# Reading a nanobody's interface with a GMP/IMP nucleotidase

A tryptophan sits in a helix of the target, a GMP/IMP nucleotidase from unclassified Porticoccaceae. Around it lie leucines and other aromatic side chains, with acidic residues and loops farther out. The binder facing this site is a nanobody.

Target sequence: MNIDWQNIDTVLLDMDGTLLDLHFDNFFWLEHLPKRYAAQNQDSDGDVIDSLRQQLFDKQGTLEWYCTDYWSSQLGVNIIALKQEISHLINERPQAYSFLKAIKAHQKKCVLITNAHPDAVALKFSVTRIEPLFDKVISSHQYGHPKEAQEFWRRLQGECPFDPERTLFIDDSESVLSAAKAYGIAHLLSIAKPDSQRASVTSTQFNSVSNFSEILSTAGGQ

Starting nanobody: QVQLQESGGGLVQAGGSLRLSCAASGRTFSSLAMGWFRQAPGKEREFVAAVITDSGTTYNADSVKGRFTISRDNAKNTVSLQMNSLKPEDTAVYYCAASNSFRLRKEDFAYWGQGTQVTVSS

Here is the predicted structure of the unmutated complex.
Amino acid sequence: MNIDWQNIDTVLLDMDGTLLDLHFDNFFWLEHLPKRYAAQNQDSDGDVIDSLRQQLFDKQGTLEWYCTDYWSSQLGVNIIALKQEISHLINERPQAYSFLKAIKAHQKKCVLITNAHPDAVALKFSVTRIEPLFDKVISSHQYGHPKEAQEFWRRLQGECPFDPERTLFIDDSESVLSAAKAYGIAHLLSIAKPDSQRASVTSTQFNSVSNFSEILSTAGGQ
Amino acid sequence: QVQLQESGGGLVQAGGSLRLSCAASGRTFSSLAMGWFRQAPGKEREFVAAVITDSGTTYNADSVKGRFTISRDNAKNTVSLQMNSLKPEDTAVYYCAASNSFRLRKEDFAYWGQGTQVTVSS
Repeated sequence: MNIDWQNIDTVLLDMDGTLLDLHFDNFFWLEHLPKRYAAQNQDSDGDVIDSLRQQLFDKQGTLEWYCTDYWSSQLGVNIIALKQEISHLINERPQAYSFLKAIKAHQKKCVLITNAHPDAVALKFSVTRIEPLFDKVISSHQYGHPKEAQEFWRRLQGECPFDPERTLFIDDSESVLSAAKAYGIAHLLSIAKPDSQRASVTSTQFNSVSNFSEILSTAGGQ
Repeated sequence: QVQLQESGGGLVQAGGSLRLSCAASGRTFSSLAMGWFRQAPGKEREFVAAVITDSGTTYNADSVKGRFTISRDNAKNTVSLQMNSLKPEDTAVYYCAASNSFRLRKEDFAYWGQGTQVTVSS
């Protein structure tokens, strides 16, 4: 699978599960936060942890779910501090840094677009090498609409003009990729192994990349 | 391709029990989560329960909490839903699903079974 760079002017990239290992996020939301919250609230019968897990589930699909300030207030905890406790799990996915350098070497506009809250982005930038390689960083929180909504793409087009027919977008989320397709983005790639602790899977709708070296094949095997 | 196959549906009286099972077909299958959704006639498909593969952590819809138990048998690559104290409003087609994302929304489940009918008579 080769990128035809002559047909690409803009590269849009997701962060979590695309450039960074999704294991951190899976572990934080599904295990670390619930266990730390249960311990703080002296949960002896599991009712507190079960209630929290239901709250997290019920908010999925909303910007509040991604919002560190919302959960800090709702739960009476410091979400960023809790994320920092496991910051050693924040890692670049294989060859993600090399891919970002290749985009720069081909002089393509490189924009990070994420549903993550700006505070979570700041934490992840502080422990990785990726921040300097973007021309622009956009959190969906600044638009008030997640990447799954068409309004996000309209707002993005207005702030950061791009030609949908000459744009490559890479994201681990099928629902986000479907929204981008509906907006008219011509070149879409899924991530087959977003979490280092899980087996690879194949999208039924989109071409998948396991390792960025697959789309850097002309760079040779280092 | 990964394929999910449900079994164990049927007709049961209110207050009764059923156990649903879901088997993955294919050579190798691994997912972060497996779960059950249900769809009553004329309604949207709704979440019932999910289990995280490695930790065994479970999630349950409020409407089934305390009545339904989800479990996973890693050796057989199956997930089961034990349904107790069944009510007529539990009547639906039950779907097995799998996800590799911590986002456990319906739209984030990439793999779906064909469904099995559960009918609870009053």

All structures and outcomes here are computed, and none has been tested experimentally. Numbering runs sequentially along each chain and follows no antibody scheme. Changes are always in the binder, and each mutant is compared with the baseline, the best design so far.

## The aromatic patch and its rim

Binder D54 in CDR2 forms a salt bridge with target R198. F102 in CDR3 rests against target L22, D25, N26, W29, L30 and W65, and its backbone hydrogen-bonds to N26. What does D54->R/F102->K do?

Result: The mutant is predicted to bind more weakly, and no reliable pose emerges. Facing an arginine with another arginine and putting a charge in a greasy patch could each be costly.

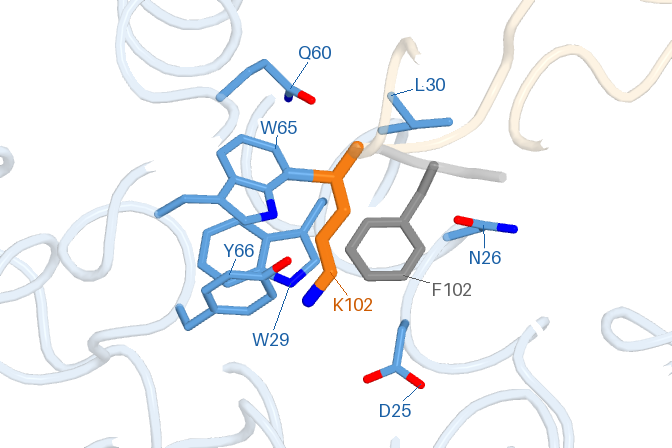
F102->K beside target W29, L30 and W65, with the old side chain gray, the new one orange and target residues blue. These views use one predicted model apiece and draw its polar contacts as dashes; a bond that most other predictions lack is treated as absent in the text.

Binder S31 in CDR1 grazes target R198, while I52 in CDR2 brushes target L30 and E31. How does S31->H/I52->L/F102->D fare, with the same phenylalanine replaced?

Result: It comes out behind in the prediction, with its placement uncertain. Aspartate seems a poor substitute for a ring among hydrophobic neighbors, though the blame cannot be divided.

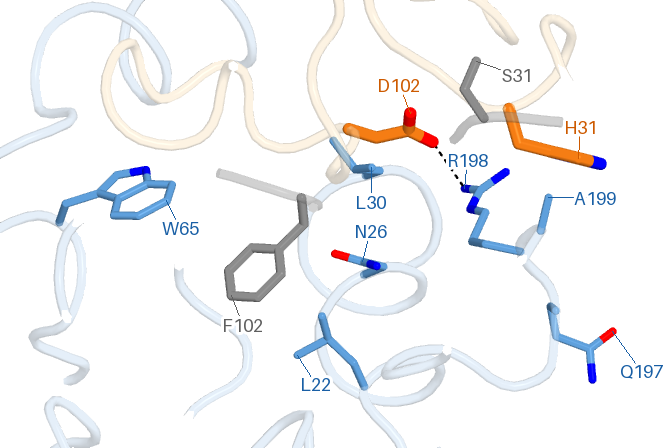
F102->D and S31->H with target N26, L30, W65 and R198.

What about I52->Y alone, where the isoleucine lies lightly against target L30 and E31?

Result: The predicted effect is negative. There is no trustworthy pose to inspect, but tyrosine may be too bulky here.

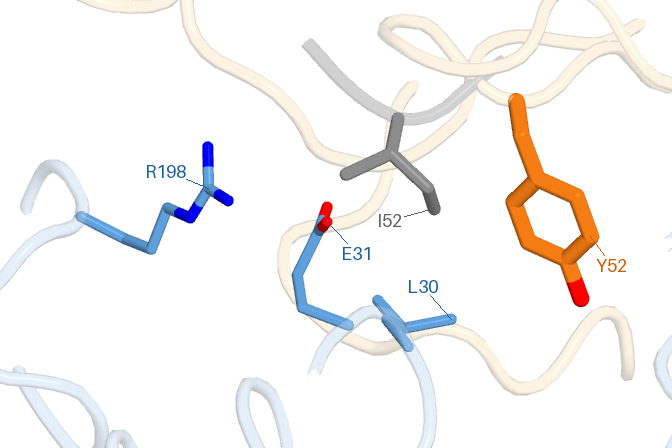
I52->Y near target L30, E31 and R198.

And S31->H alone, at the serine that skims target R198?

Result: The mutant is about level by the score, so the baseline stays. Its pose is uncertain, which makes this weak evidence that histidine is tolerated.

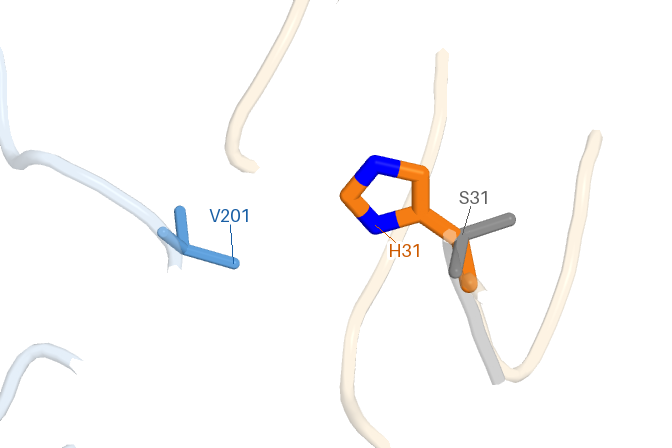
S31->H with target V201.

## CDR3 and the acidic edge

Binder E107 lies against target S175, next to E174. What happens when E107->G removes the side chain?

Result: The mutant is predicted to bind far more tightly and becomes the baseline. Glycine makes only slight contact with target E174 and S175. Shedding a negative charge near an acidic surface probably helps, as may letting the backbone approach more closely.

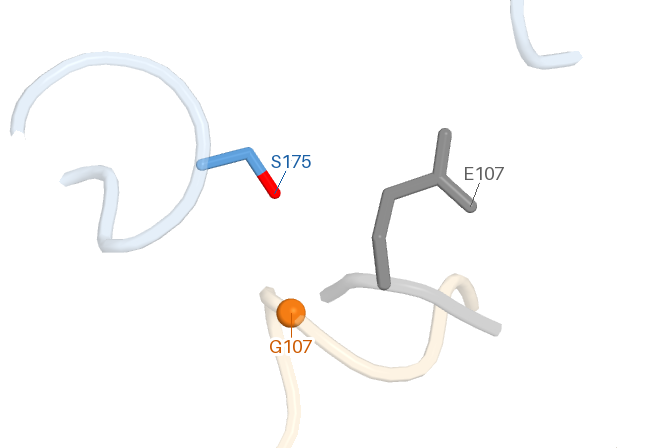
E107->G beside target S175.

Binder S101, also in CDR3, has faint contact with target L22 and N26. How does S101->E compare?

Result: It is inferior by the score. The glutamate lands near target D172, suggesting charge repulsion, and binder A110 loses its contact with target V201.

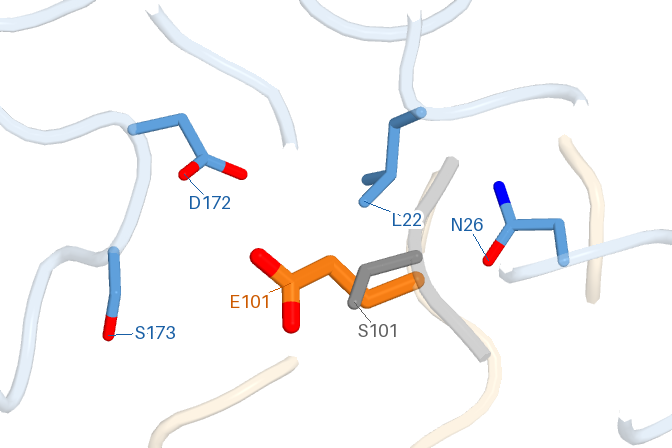
S101->E among target L22, N26, D172 and S173.

Binder D54 pairs with target R198, F102 fills the patch around target W29, and R103 leans on target W65. What follows from D54->L/F102->W/R103->Y?

Result: The mutant is predicted to bind much worse and has no dependable pose. Leucine cannot keep the salt bridge, and two large rings may crowd the patch, but neither explanation is tested separately.

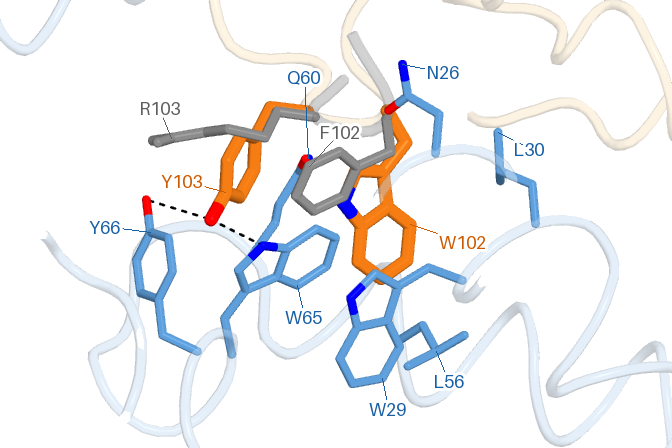
F102->W and R103->Y with target W29, L30, W65 and Y66.

## The contacts around target Q60 and R198

Binder S31 still grazes target R198. R105 in CDR3 now lies against target Q60 and hydrogen-bonds to its backbone. What does S31->V/R105->L bring?

Result: It comes out far ahead in the prediction, and both changes join the baseline. V31 lightly touches target R198 and V201, L105 keeps the contact with Q60, and binder A110 leaves V201. Nonpolar side chains may suit both spots, though these modest contacts hardly explain so large a gain.

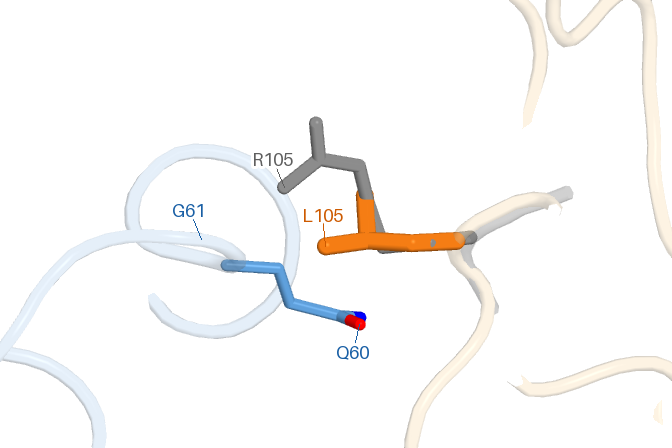
R105->L beside target Q60 and G61.

With binder V31 and L105 placed that way, and T53 in CDR2 just reaching target R198, how does V31->S/T53->V/L105->R do?

Result: The predicted effect is strongly negative. S31 grazes target R198 and R105 rests on Q60, while V53 has no lasting contact. Binder S30 trades its backbone-to-backbone hydrogen bond with target A199 for a side-chain one, and A110 regains V201. Undoing the previous pair probably contributes, but the change at 53 is mixed in.

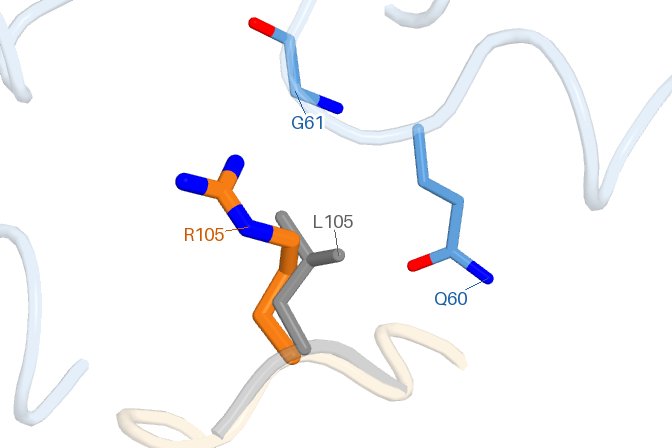
L105->R beside target Q60 and G61.

What about V31->S alone, at the valine that brushes target R198 and V201?

Result: The mutant is predicted to bind more weakly. Serine touches the same residues, but neighboring binder S30 loses its backbone hydrogen bond with target A199. Valine may therefore help by holding CDR1 in position.

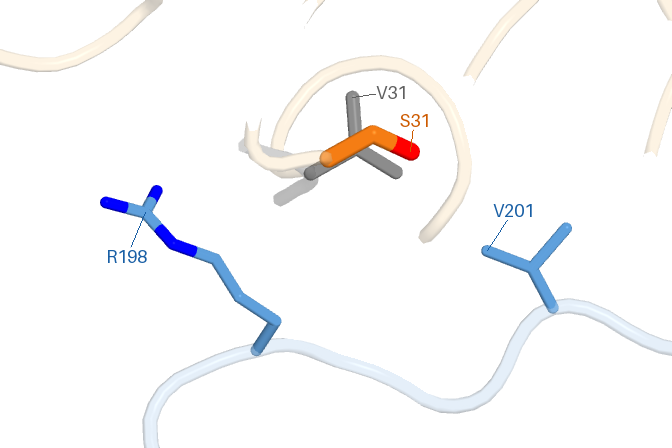
V31->S near target R198 and V201.

Binder T53 has only a glancing contact with target R198. What does T53->V, swapping a hydroxyl for a methyl, do by itself?

Result: It falls far behind in the prediction. Valine makes no steady contact, binder I52 comes off target L30, and binder D54 moves near the like charge of target E31. A polar group at 53 may help shape CDR2.

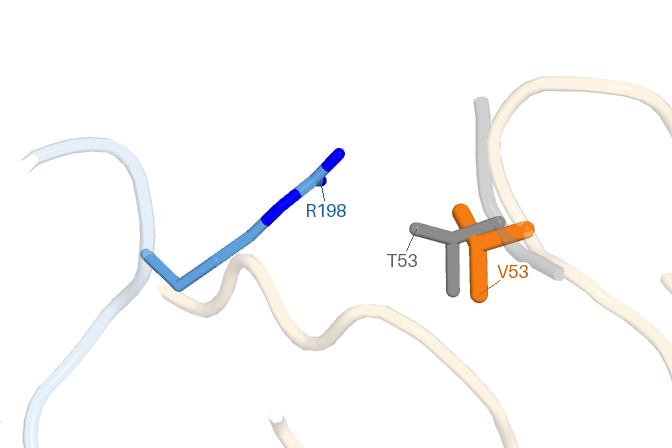
T53->V near target R198.

## Across the three CDR loops

Binder T53 skims target R198, and S55 skims target E31. R103 rests on target W65 and now forms a salt bridge with D172. How does T53->W/S55->R/R103->Y fare?

Result: It is markedly inferior by the score, with no convincing pose. Tyrosine cannot form that salt bridge, and the added bulk in CDR2 may also hurt.

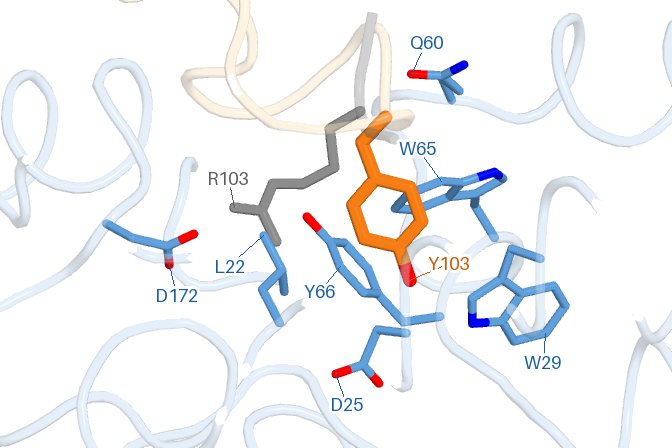
R103->Y, laid onto the earlier design's pose, with target W29, W65 and D172.

Binder S30 shares a backbone hydrogen bond with target A199, D54 pairs with R198, and Y111 in CDR3 lies on V201. What comes of S30->T/D54->N/Y111->F?

Result: The mutant is predicted to bind worse. T30 only brushes target Q197, R198 and A199, N54 brushes E31 and R198, and F111 brushes T202. Each change loosens a contact, so any of them could be responsible.

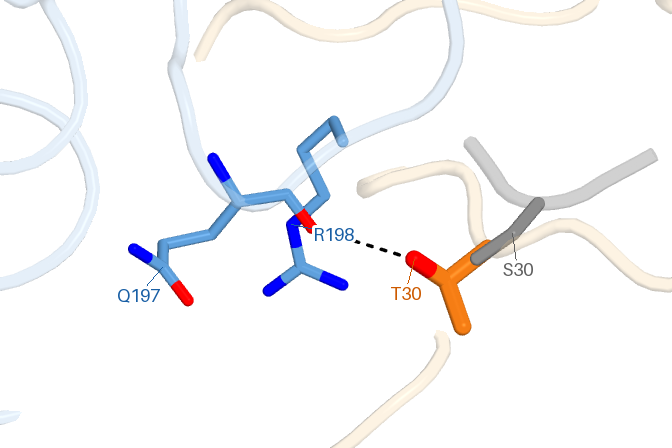
S30->T near target Q197 and R198.

Binder T53 and D54 both meet target R198, and the backbone of G107 now hydrogen-bonds to the backbones of target E174 and S175. What does T53->W/D54->E/G107->D do?

Result: It is predicted to bind far more weakly. E54 keeps the salt bridge, W53 finds no steady partner, and D107 presses on target E174 and S175 without the backbone bonds. New contacts from binder N100 and A110 to target V201, and from Y111 to S200, do not compensate. The acid at 107 and the nonpolar bulk at 53 are plausible causes.

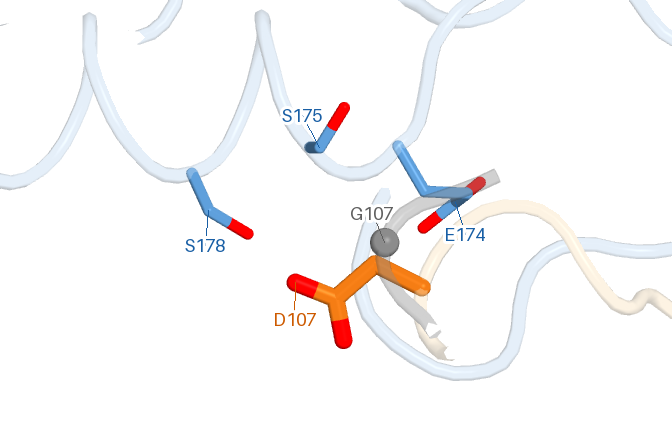
G107->D beside target E174, S175 and S178.

Binder T53 grazes target R198, and F102 sits among target D25, N26, W29, L30 and W65. L104 in CDR3 lies on target F57, its backbone bonded to Q60. How does T53->N/F102->Y/L104->H compare?

Result: The mutant is predicted to bind better and becomes the baseline. Y102 stays against target W29, L30 and W65, with backbone hydrogen bonds involving N26 and Q60. H104 hydrogen-bonds to target Y66, and N53 has no steady contact.

Binder L105 takes over the contacts with target F57 and Q60, R103 bonds to the backbone of target D16, and G107 loses its backbone bonds. Polar rings may suit this patch, although no single change can be credited.

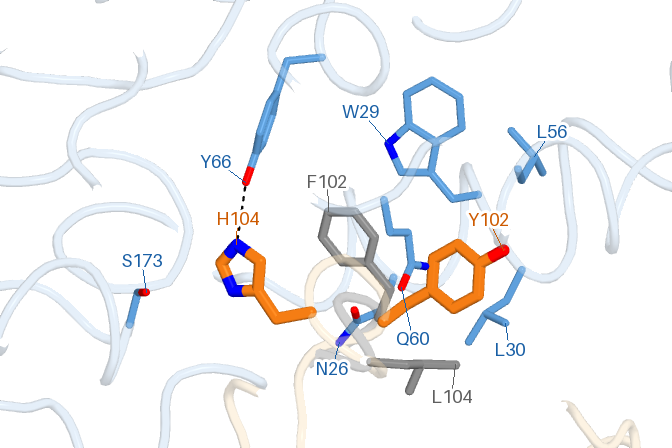
F102->Y and L104->H with target W29, L30, Q60 and Y66.

## The whole interface

The best design carries S31->V/T53->N/F102->Y/L104->H/R105->L/E107->G. It comes out far ahead of the start in the prediction, and its interface is modelled with confidence.

Final nanobody: QVQLQESGGGLVQAGGSLRLSCAASGRTFSVLAMGWFRQAPGKEREFVAAVINDSGTTYNADSVKGRFTISRDNAKNTVSLQMNSLKPEDTAVYYCAASNSYRHLKGDFAYWGQGTQVTVSS

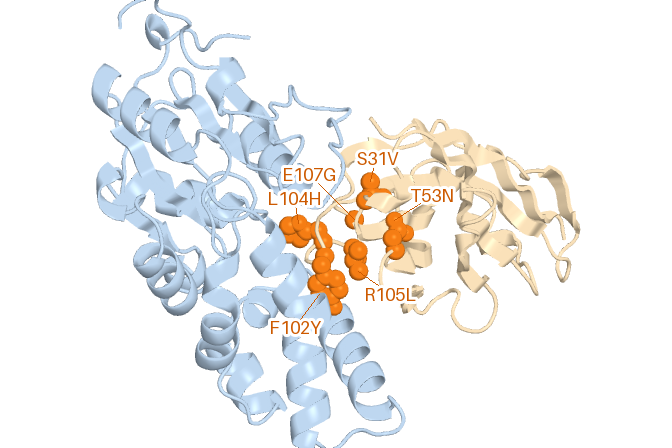
The final complex, with the target pale blue, the binder pale orange and the side chains that differ from the start as orange spheres.

## What this target wants

The predictions favor phenylalanine or tyrosine at binder 102, against target W29, L30 and W65. Beside it, they favor arginine at 103, reaching target D172, histidine at 104, bonding to Y66, and leucine at 105, lying on F57 and Q60. Mutants with lysine, aspartate or tryptophan at 102, or tyrosine at 103, all fall behind, though always alongside other changes.

Near target D172 and E174, the predictions favor glycine at binder 107 and disfavor glutamate at 101. This caution about acids is specific to position, since binder D108 hydrogen-bonds to target S173, E174 and S175 in the best design.

Along the target loop from R198 to V201, the favored design keeps binder S30 bonded to A199, valine at 31, aspartate at 54 paired with R198, and Y111 on V201. In CDR2, the predictions favor isoleucine over tyrosine at 52 and a small polar residue at 53, where valine is costly even though the position scarcely meets the target.